# Editing a nanobody against a heme biosynthesis enzyme

The target is an enzyme of heme biosynthesis from Cytophagia, possibly just one domain of it.

Target sequence: MNTQRIEMLKKLVLEDPNDPFYPYALALEYLHTQRAEAMFILRDVMDKHSDYLPSYYQAGLLSIEFGQLEEGQAILEKGIALAQKQNDRKALNELQSLLENI

Starting nanobody, numbered sequentially along the chain: QVQLQESGGGLVQPGGSLRLSCAASGRTDSIRLVSWFRQAPGKEREFVAVAAWRTDSTFYADSVQGRFTVSRDDAKNTVYLQMNSLKPEDTAVYYCAILADGLTLSDYDYWGQGTQVTVSS

Predicted starting complex, target first:
Amino acid sequence: MNTQRIEMLKKLVLEDPNDPFYPYALALEYLHTQRAEAMFILRDVMDKHSDYLPSYYQAGLLSIEFGQLEEGQAILEKGIALAQKQNDRKALNELQSLLENI
Amino acid sequence: QVQLQESGGGLVQPGGSLRLSCAASGRTDSIRLVSWFRQAPGKEREFVAVAAWRTDSTFYADSVQGRFTVSRDDAKNTVYLQMNSLKPEDTAVYYCAILADGLTLSDYDYWGQGTQVTVSS
């Protein structure tokens, strides 16, 4: 966990609240040490920024790692639909690969 | 993928100045945050400065506030660290780091190889 990066990201979340990248990045910094906090943030990003594709990959993966396979699959399926709508072939392939490896 | 190239390090006397560069290439449209870290021998890596890519926001560590300035040239995908009034305690390897829009962790966090700055009389 990079404490200095986390403090920087917290400041940026407050300064630019309309950019989903900053809370997403904050969740990624918590992934290995505060997984419940990471999941809480990722759910909030999906709720407030439903078109922000990276949150679906990470939230889906984390749900699966928590043993919540049905929720993880549902999140990844939403991400796949979103990637198709956005014509994002790289993200689509990454999401499909993750779902196939459950 | 993003590639980073740092340059501008070297030996300088106390009170002197250096300008570090961090040039990015590859998927530069994905860059969101560019920061500088440094690591002195036997110490933990520490934050120096950050520039947010979309908002002109910058933040500095207390130890460099007023002496160091981050700037960027968006057309060249390059971030600069202007270091003025350098002190021996600024001696370190300086790293450029970026955070990018990436689905996987390997596409999110990128680090340069570092450039040595030595401040000594």

Every structure and binding outcome here is computed, not measured.

## R54H and Y108D

With R54H and Y108D, predicted binding is weaker, so the starting design remains the parent. Binder position 54, in CDR2, has no lasting contact with either residue. In CDR3, Tyr108 lies against target Phe21, Ala25 and Leu28 and hydrogen bonds to Glu29. Aspartate keeps none of this, and the pose shifts. A short, charged side chain probably suits this largely hydrophobic patch poorly.

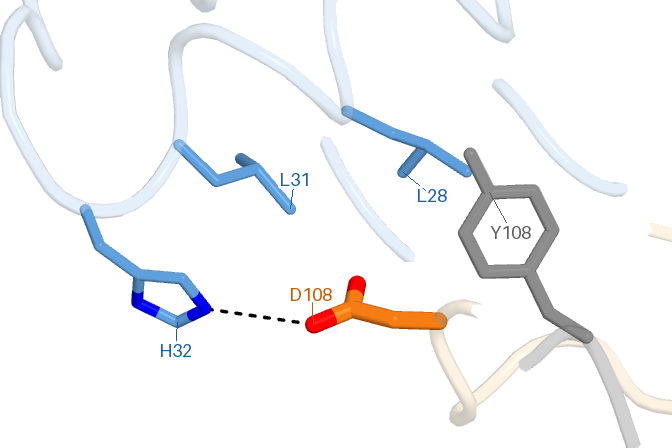
Y108D near target Leu28, Leu31 and His32, with the old binder overlaid on the new pose (old side chain gray, new one orange, target residues blue). In every panel, a dashed line is a polar contact in that particular model; the text follows the consensus of the predictions, so the two can differ.

## A52S and L99Q

The A52S and L99Q mutant outperforms in silico and becomes the parent. Binder residue 52 only grazes target Tyr22, before and after. In CDR3, Leu99 touches target Arg5, Leu9 and Phe21, whereas glutamine keeps just Arg5. A polar amide may be a better neighbor for arginine, though the contacts do not clearly explain the gain.

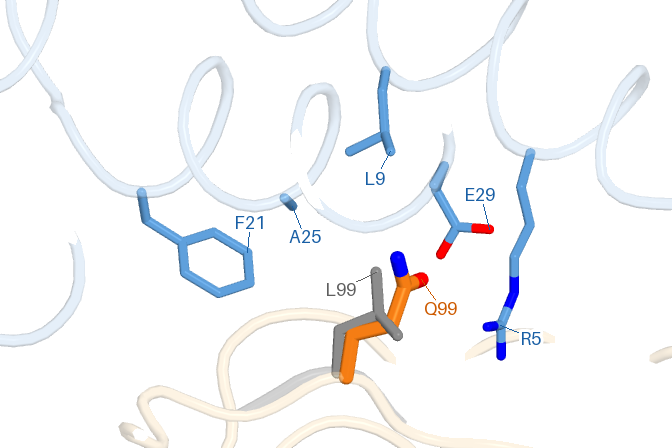
L99Q among target Arg5, Leu9 and Phe21.

## L103V and Y108W

Pairing L103V with Y108W has a negative predicted effect. The binder's Leu103, in CDR3, rests on target Tyr57 and Ala91, with a backbone hydrogen bond to Gln58. Valine trades these for a backbone bond to target Lys90. Trp108 retains only target Leu28, losing Phe21, Ala25 and the hydrogen bond to Glu29, so a bigger ring does not bring a closer fit.

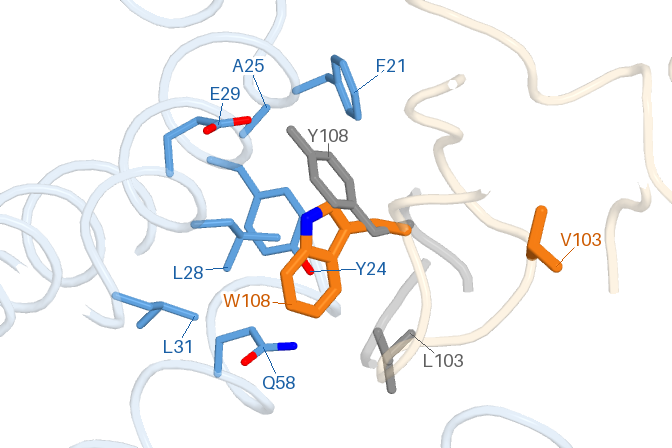
Y108W and L103V with target Phe21, Leu28, Glu29 and Gln58.

## W53R and S57K

Predicted binding is stronger with W53R and S57K, and both are carried forward. Neither residue at binder position 53 has a settled contact with the target. Further along CDR2, Ser57 hydrogen bonds to target Glu15, and lysine instead lays its long side chain against it. The opposite charges plausibly help, although the two replacements are not tested apart.

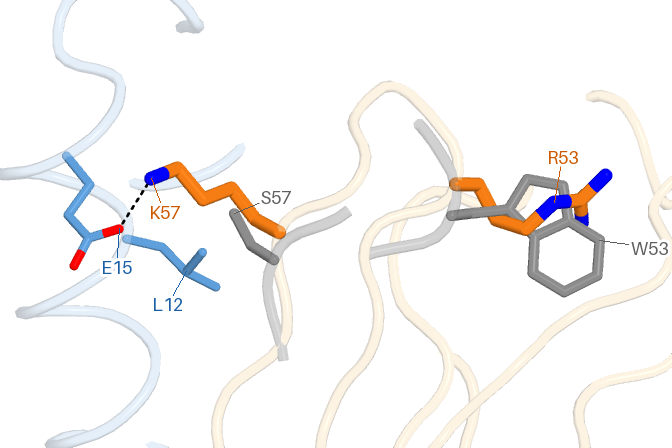
S57K and W53R with target Leu12 and Glu15.

## L103K and D107Y

L103K with D107Y underperforms in silico by a wide margin. Lysine gives up the hold of the binder's Leu103 on target Pro54, Tyr57 and Ala91, and merely brushes Asp88. Tyr107 abandons the aspartate's salt bridge to target Lys90 and lands on Phe21, Tyr24, Ala25 and Leu28. The pose shifts and neighboring CDR3 residues lose contacts, suggesting that the new aromatic contacts cannot make up for the disturbed loop.

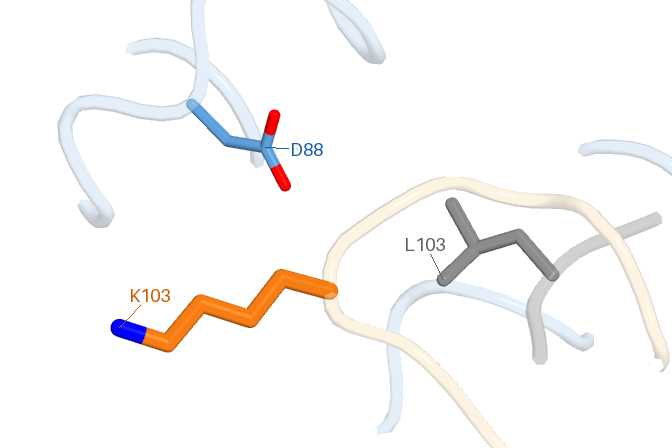
L103K near target Asp88, with the old binder overlaid on the new pose.

## R32V and Y108M

Predicted binding is much weaker for R32V and Y108M. In CDR1, Arg32 forms a salt bridge with target Asp19 and leans on Phe21, and valine preserves only the latter contact. Met108 still reaches target Phe21 and Leu28 but loses tyrosine's hydrogen bonds to Glu29 and the Ala25 backbone. Hydrophobic contact alone seems insufficient at one or both positions.

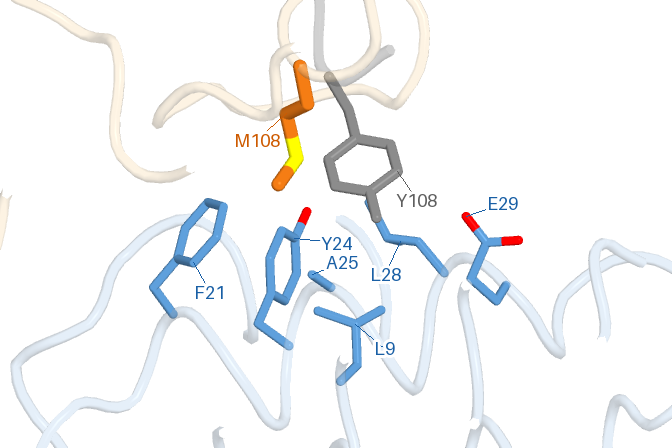
Y108M beside target Phe21, Tyr24, Leu28 and Glu29.

## R32N and L105F

The predicted effect of R32N and L105F is negative. The binder's Asn32 stays against target Phe21 but, being neutral, cannot form the salt bridge to Asp19. In CDR3, Leu105 touches target Leu28 and Leu31, while phenylalanine keeps only Leu28. Either loss could be responsible.

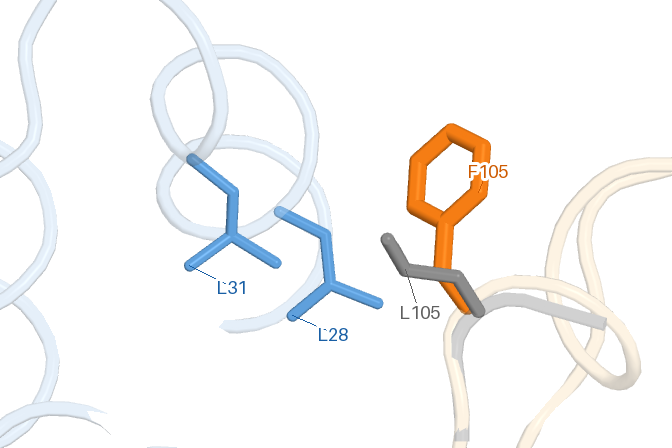
L105F next to target Leu28 and Leu31.

## Q99E and L103I

Together, Q99E and L103I make predicted binding far weaker. The binder's Glu99 turns glutamine's contact with target Arg5 into a salt bridge. Ile103 keeps target Pro54 and Ala91 and adds Leu53, but loses Tyr57 and the backbone bond to Gln58. Elsewhere, binder Leu33 leaves target Leu12 and Tyr22, and framework Phe47 loses its backbone bond to target Gln4. A new salt bridge is no guarantee of a better interface.

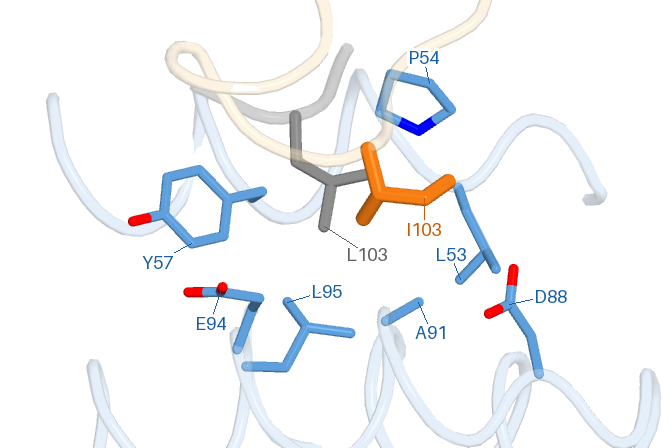
L103I among target Leu53, Pro54, Tyr57 and Ala91.

## D56P, L103I and T104S

The mutant carrying D56P, L103I and T104S outperforms in silico and takes over as parent. Binder position 56 has no stable contact before or after, but CDR3 rearranges. Ile103 leaves leucine's site and forms a backbone bond to target Lys90. Ser104 exchanges threonine's contact with target Tyr57 for a hydrogen bond to Glu94.

The binder's Leu105 now fills the vacated site, touching target Pro54, Tyr57, Ala91, Glu94 and Leu95, which may explain the gain. L103I also appears in the previous mutant, so its value likely depends on the replacements around it.

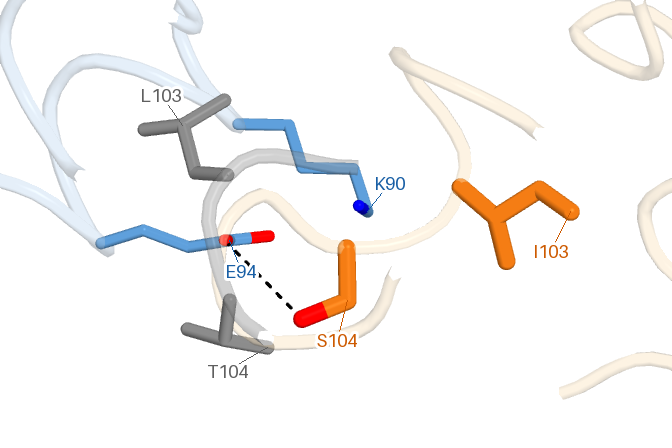
L103I and T104S with target Lys90 and Glu94, the old binder overlaid on the new pose.

## S52L and T55I

S52L and T55I weaken predicted binding. In CDR2, Ser52 and Thr55 only skim target Tyr22 and Asp16, respectively. Leu52 reaches target Leu12, while Ile55 finds no lasting partner. The pose shifts, and binder Asp101 loses its close contact with target Phe21 and Tyr52. Added bulk here may unsettle CDR3.

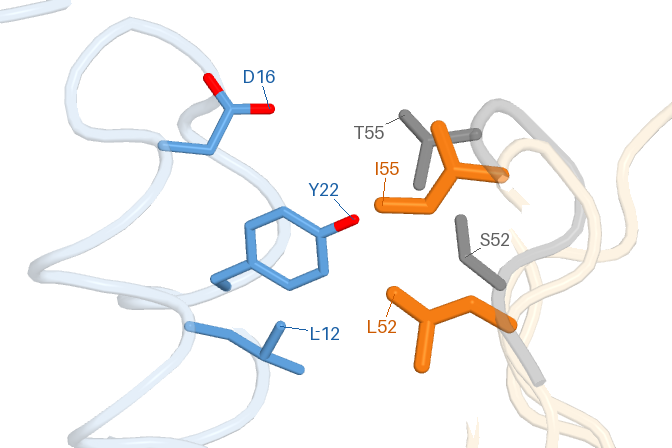
S52L and T55I near target Leu12, Asp16 and Tyr22.

## R32Y, L105Y and S106P

Combining R32Y, L105Y and S106P gives a mutant that underperforms in silico. The binder's Tyr32 keeps target Phe21 but swaps the Asp19 salt bridge for a hydrogen bond. Tyr105 drops out of leucine's hydrophobic site and hardly reaches target Lys90, and Pro106 loses serine's contact with target Tyr57. The aromatic ring at 105 may fit that site poorly, or proline may bend the loop away.

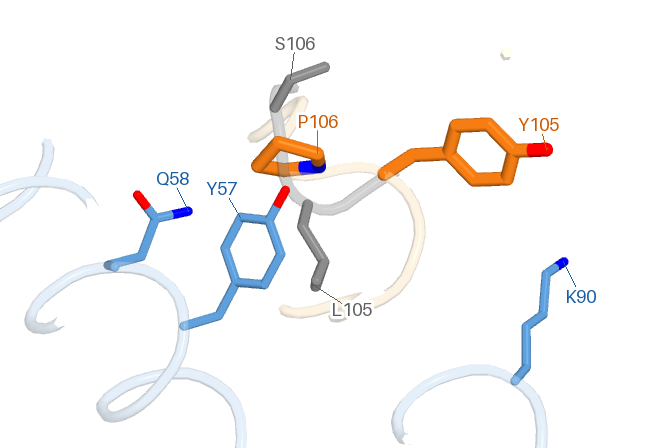
L105Y and S106P near target Tyr57, Gln58 and Lys90, with the old binder overlaid on the new pose.

## A100Y and Y108M

For A100Y and Y108M, the predicted effect is strongly negative. Binder position 100, in CDR3, only grazes target Phe21 as either alanine or tyrosine. Met108 holds target Leu28 but loses Ala25 and the hydrogen bond to Glu29, and binder Leu105 slips off target Pro54 and Tyr57. Both Y108M mutants fare much worse in silico, which casts suspicion on methionine without isolating it.

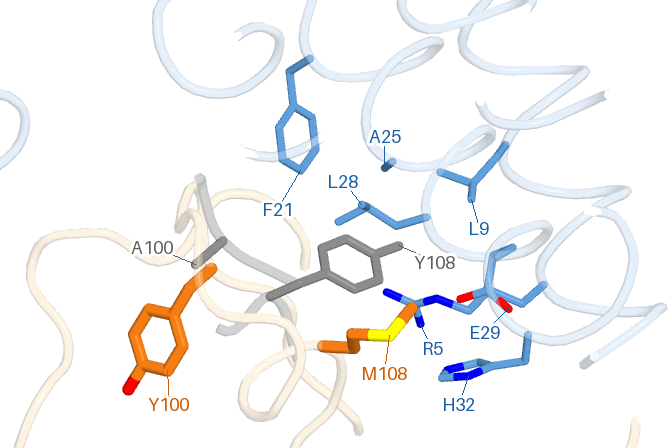
Y108M and A100Y with target Phe21, Ala25, Leu28 and Glu29.

## L105Q and Y108Q

Predicted binding is weaker with L105Q and Y108Q. The binder's Leu105 covers the target site around Tyr57 and Ala91, and Tyr108 covers the one around Ala25 and Leu28. Neither glutamine maintains any contact, and binder Ser104 loses its bond to target Glu94. Flexible polar amides appear to be poor substitutes on these hydrophobic surfaces.

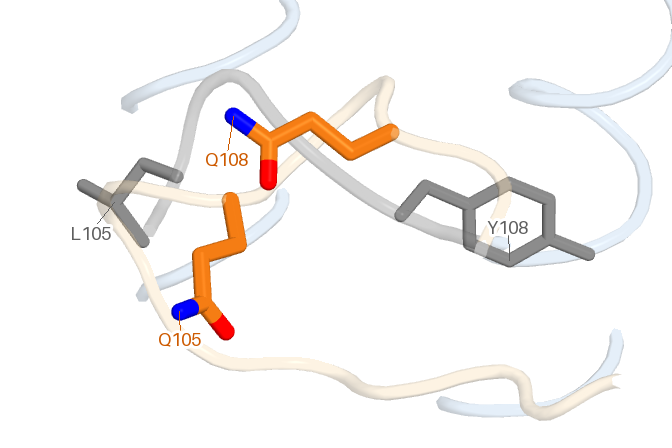
L105Q and Y108Q with the old binder overlaid on the new pose and no target residue close enough to draw.

## A100M and D109E

The A100M and D109E mutant underperforms in silico. The binder's Met100, like alanine, makes only glancing contact with target Phe21. Glu109 keeps aspartate's salt bridge to target Arg5 and its proximity to the like-charged Glu29. These local contacts do not explain the result, though farther away binder Leu33 and Val50 lose touch with target Leu12 and Met8, respectively.

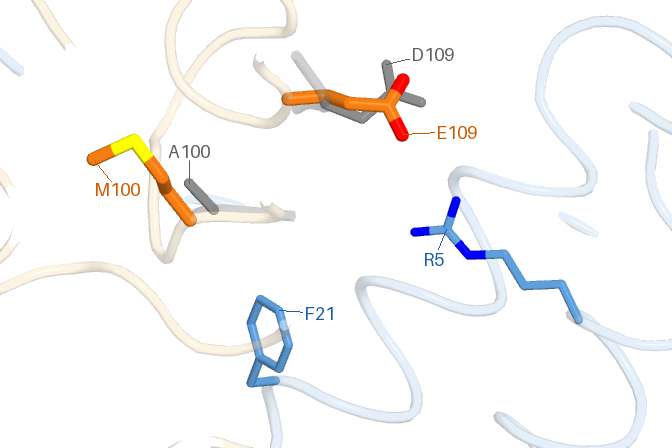
D109E and A100M beside target Arg5 and Phe21.

## D101P and L105V

D101P and L105V have a large negative predicted effect. In CDR3, Asp101 touches target Phe21 and hydrogen bonds to Tyr52, whereas proline keeps only Phe21. Val105 preserves most of leucine's contacts but falls short of target Leu95. Binder Tyr108 also loses its bond to target Glu29. Proline's rigid backbone and missing carboxylate may matter, but the shorter valine could contribute too.

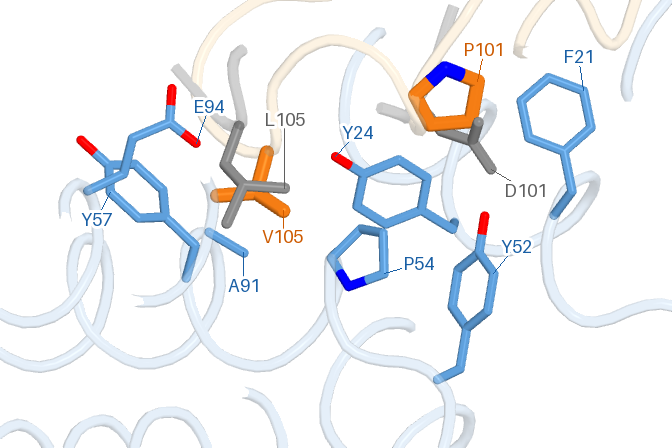
L105V and D101P among target Phe21, Tyr52, Tyr57 and Ala91.

## R32N, L105E and Y108H

With R32N, L105E and Y108H, predicted binding is much weaker. The binder's Asn32 forfeits the salt bridge to target Asp19. Glu105 leaves leucine's site for target Leu31 and His32, perhaps because a carboxylate is unwelcome among hydrophobic residues and beside target Glu94. His108 still sits on target Ala25 and Leu28 but lacks tyrosine's hydrogen bond to Glu29.

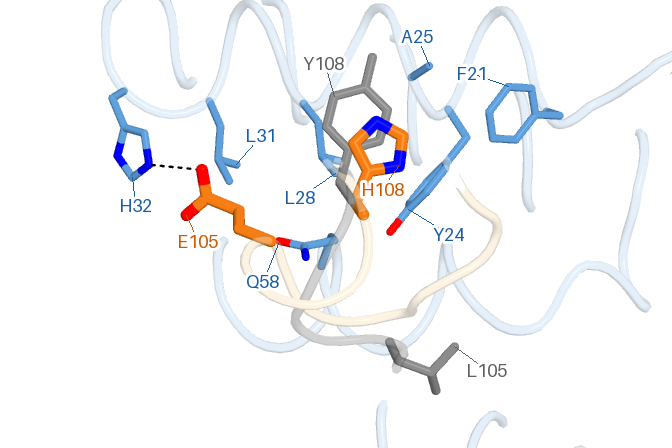
L105E and Y108H near target Ala25, Leu28, Leu31 and His32, with the old binder overlaid on the new pose.

## D101M and S104K

The predicted effect is negative for D101M and S104K. The binder's Met101 only brushes target Phe21 and Tyr52, without aspartate's hydrogen bond. Lys104 lies along target Tyr57 and Glu94, but loses serine's hydrogen bond and forms no salt bridge. Binder Leu105 also withdraws from target Pro54 and Tyr57, so the small polar residues may help hold the loop in place.

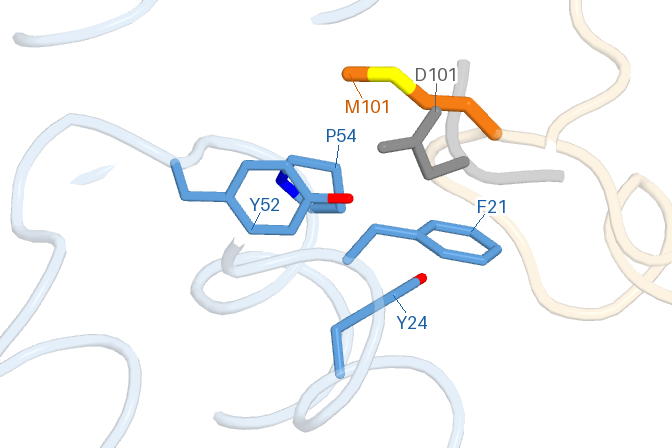
D101M beside target Phe21, Tyr24 and Tyr52.

## What this target wants from a binder

The best design is the D56P, L103I and T104S mutant, which also inherits A52S, W53R, S57K and L99Q. It far outperforms the starting nanobody in silico, and its interface is predicted with confidence.

Final sequence: QVQLQESGGGLVQPGGSLRLSCAASGRTDSIRLVSWFRQAPGKEREFVAVASRRTPKTFYADSVQGRFTVSRDDAKNTVYLQMNSLKPEDTAVYYCAIQADGISLSDYDYWGQGTQVTVSS

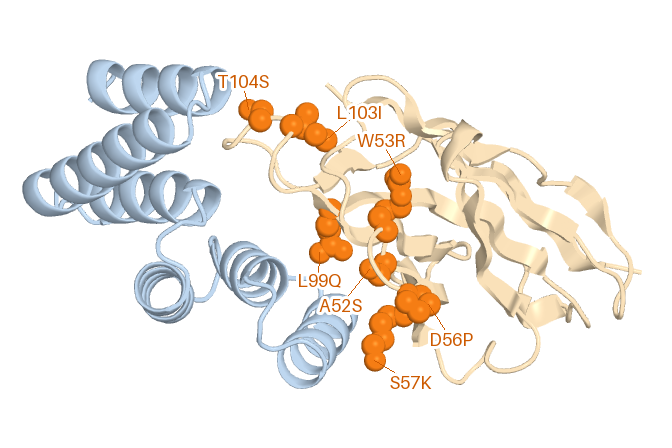
The final complex, with the target pale blue, the binder pale orange and side chains that differ from the start as orange spheres.

The replacements all come in groups, so preferences at single positions are inferences. The predictions favor two anchors in CDR3: a leucine at 105, set among target Pro54, Tyr57, Ala91 and Leu95, and a tyrosine at 108, covering target Ala25 and Leu28 while hydrogen bonding to Glu29. Every mutant that replaces either has weaker predicted binding.

Around these, the predictions favor matched polar partners: binder Arg32 with target Asp19, Lys57 with target Glu15, Gln99 and Asp109 with target Arg5, Asp101 with target Tyr52, and Ser104 with target Glu94. The binder's hydrophobic Leu33, Phe47, Val50 and Phe59 together cover target Met8 and Leu12, though none is varied here.

The changes to avoid, by these predictions, are removing the positive charge at binder position 32, adding bulk at 52 or 100, putting a nonpolar residue at 101, and placing polar or aromatic side chains at 105. A new contact is best judged by whether the CDR3 anchors stay seated.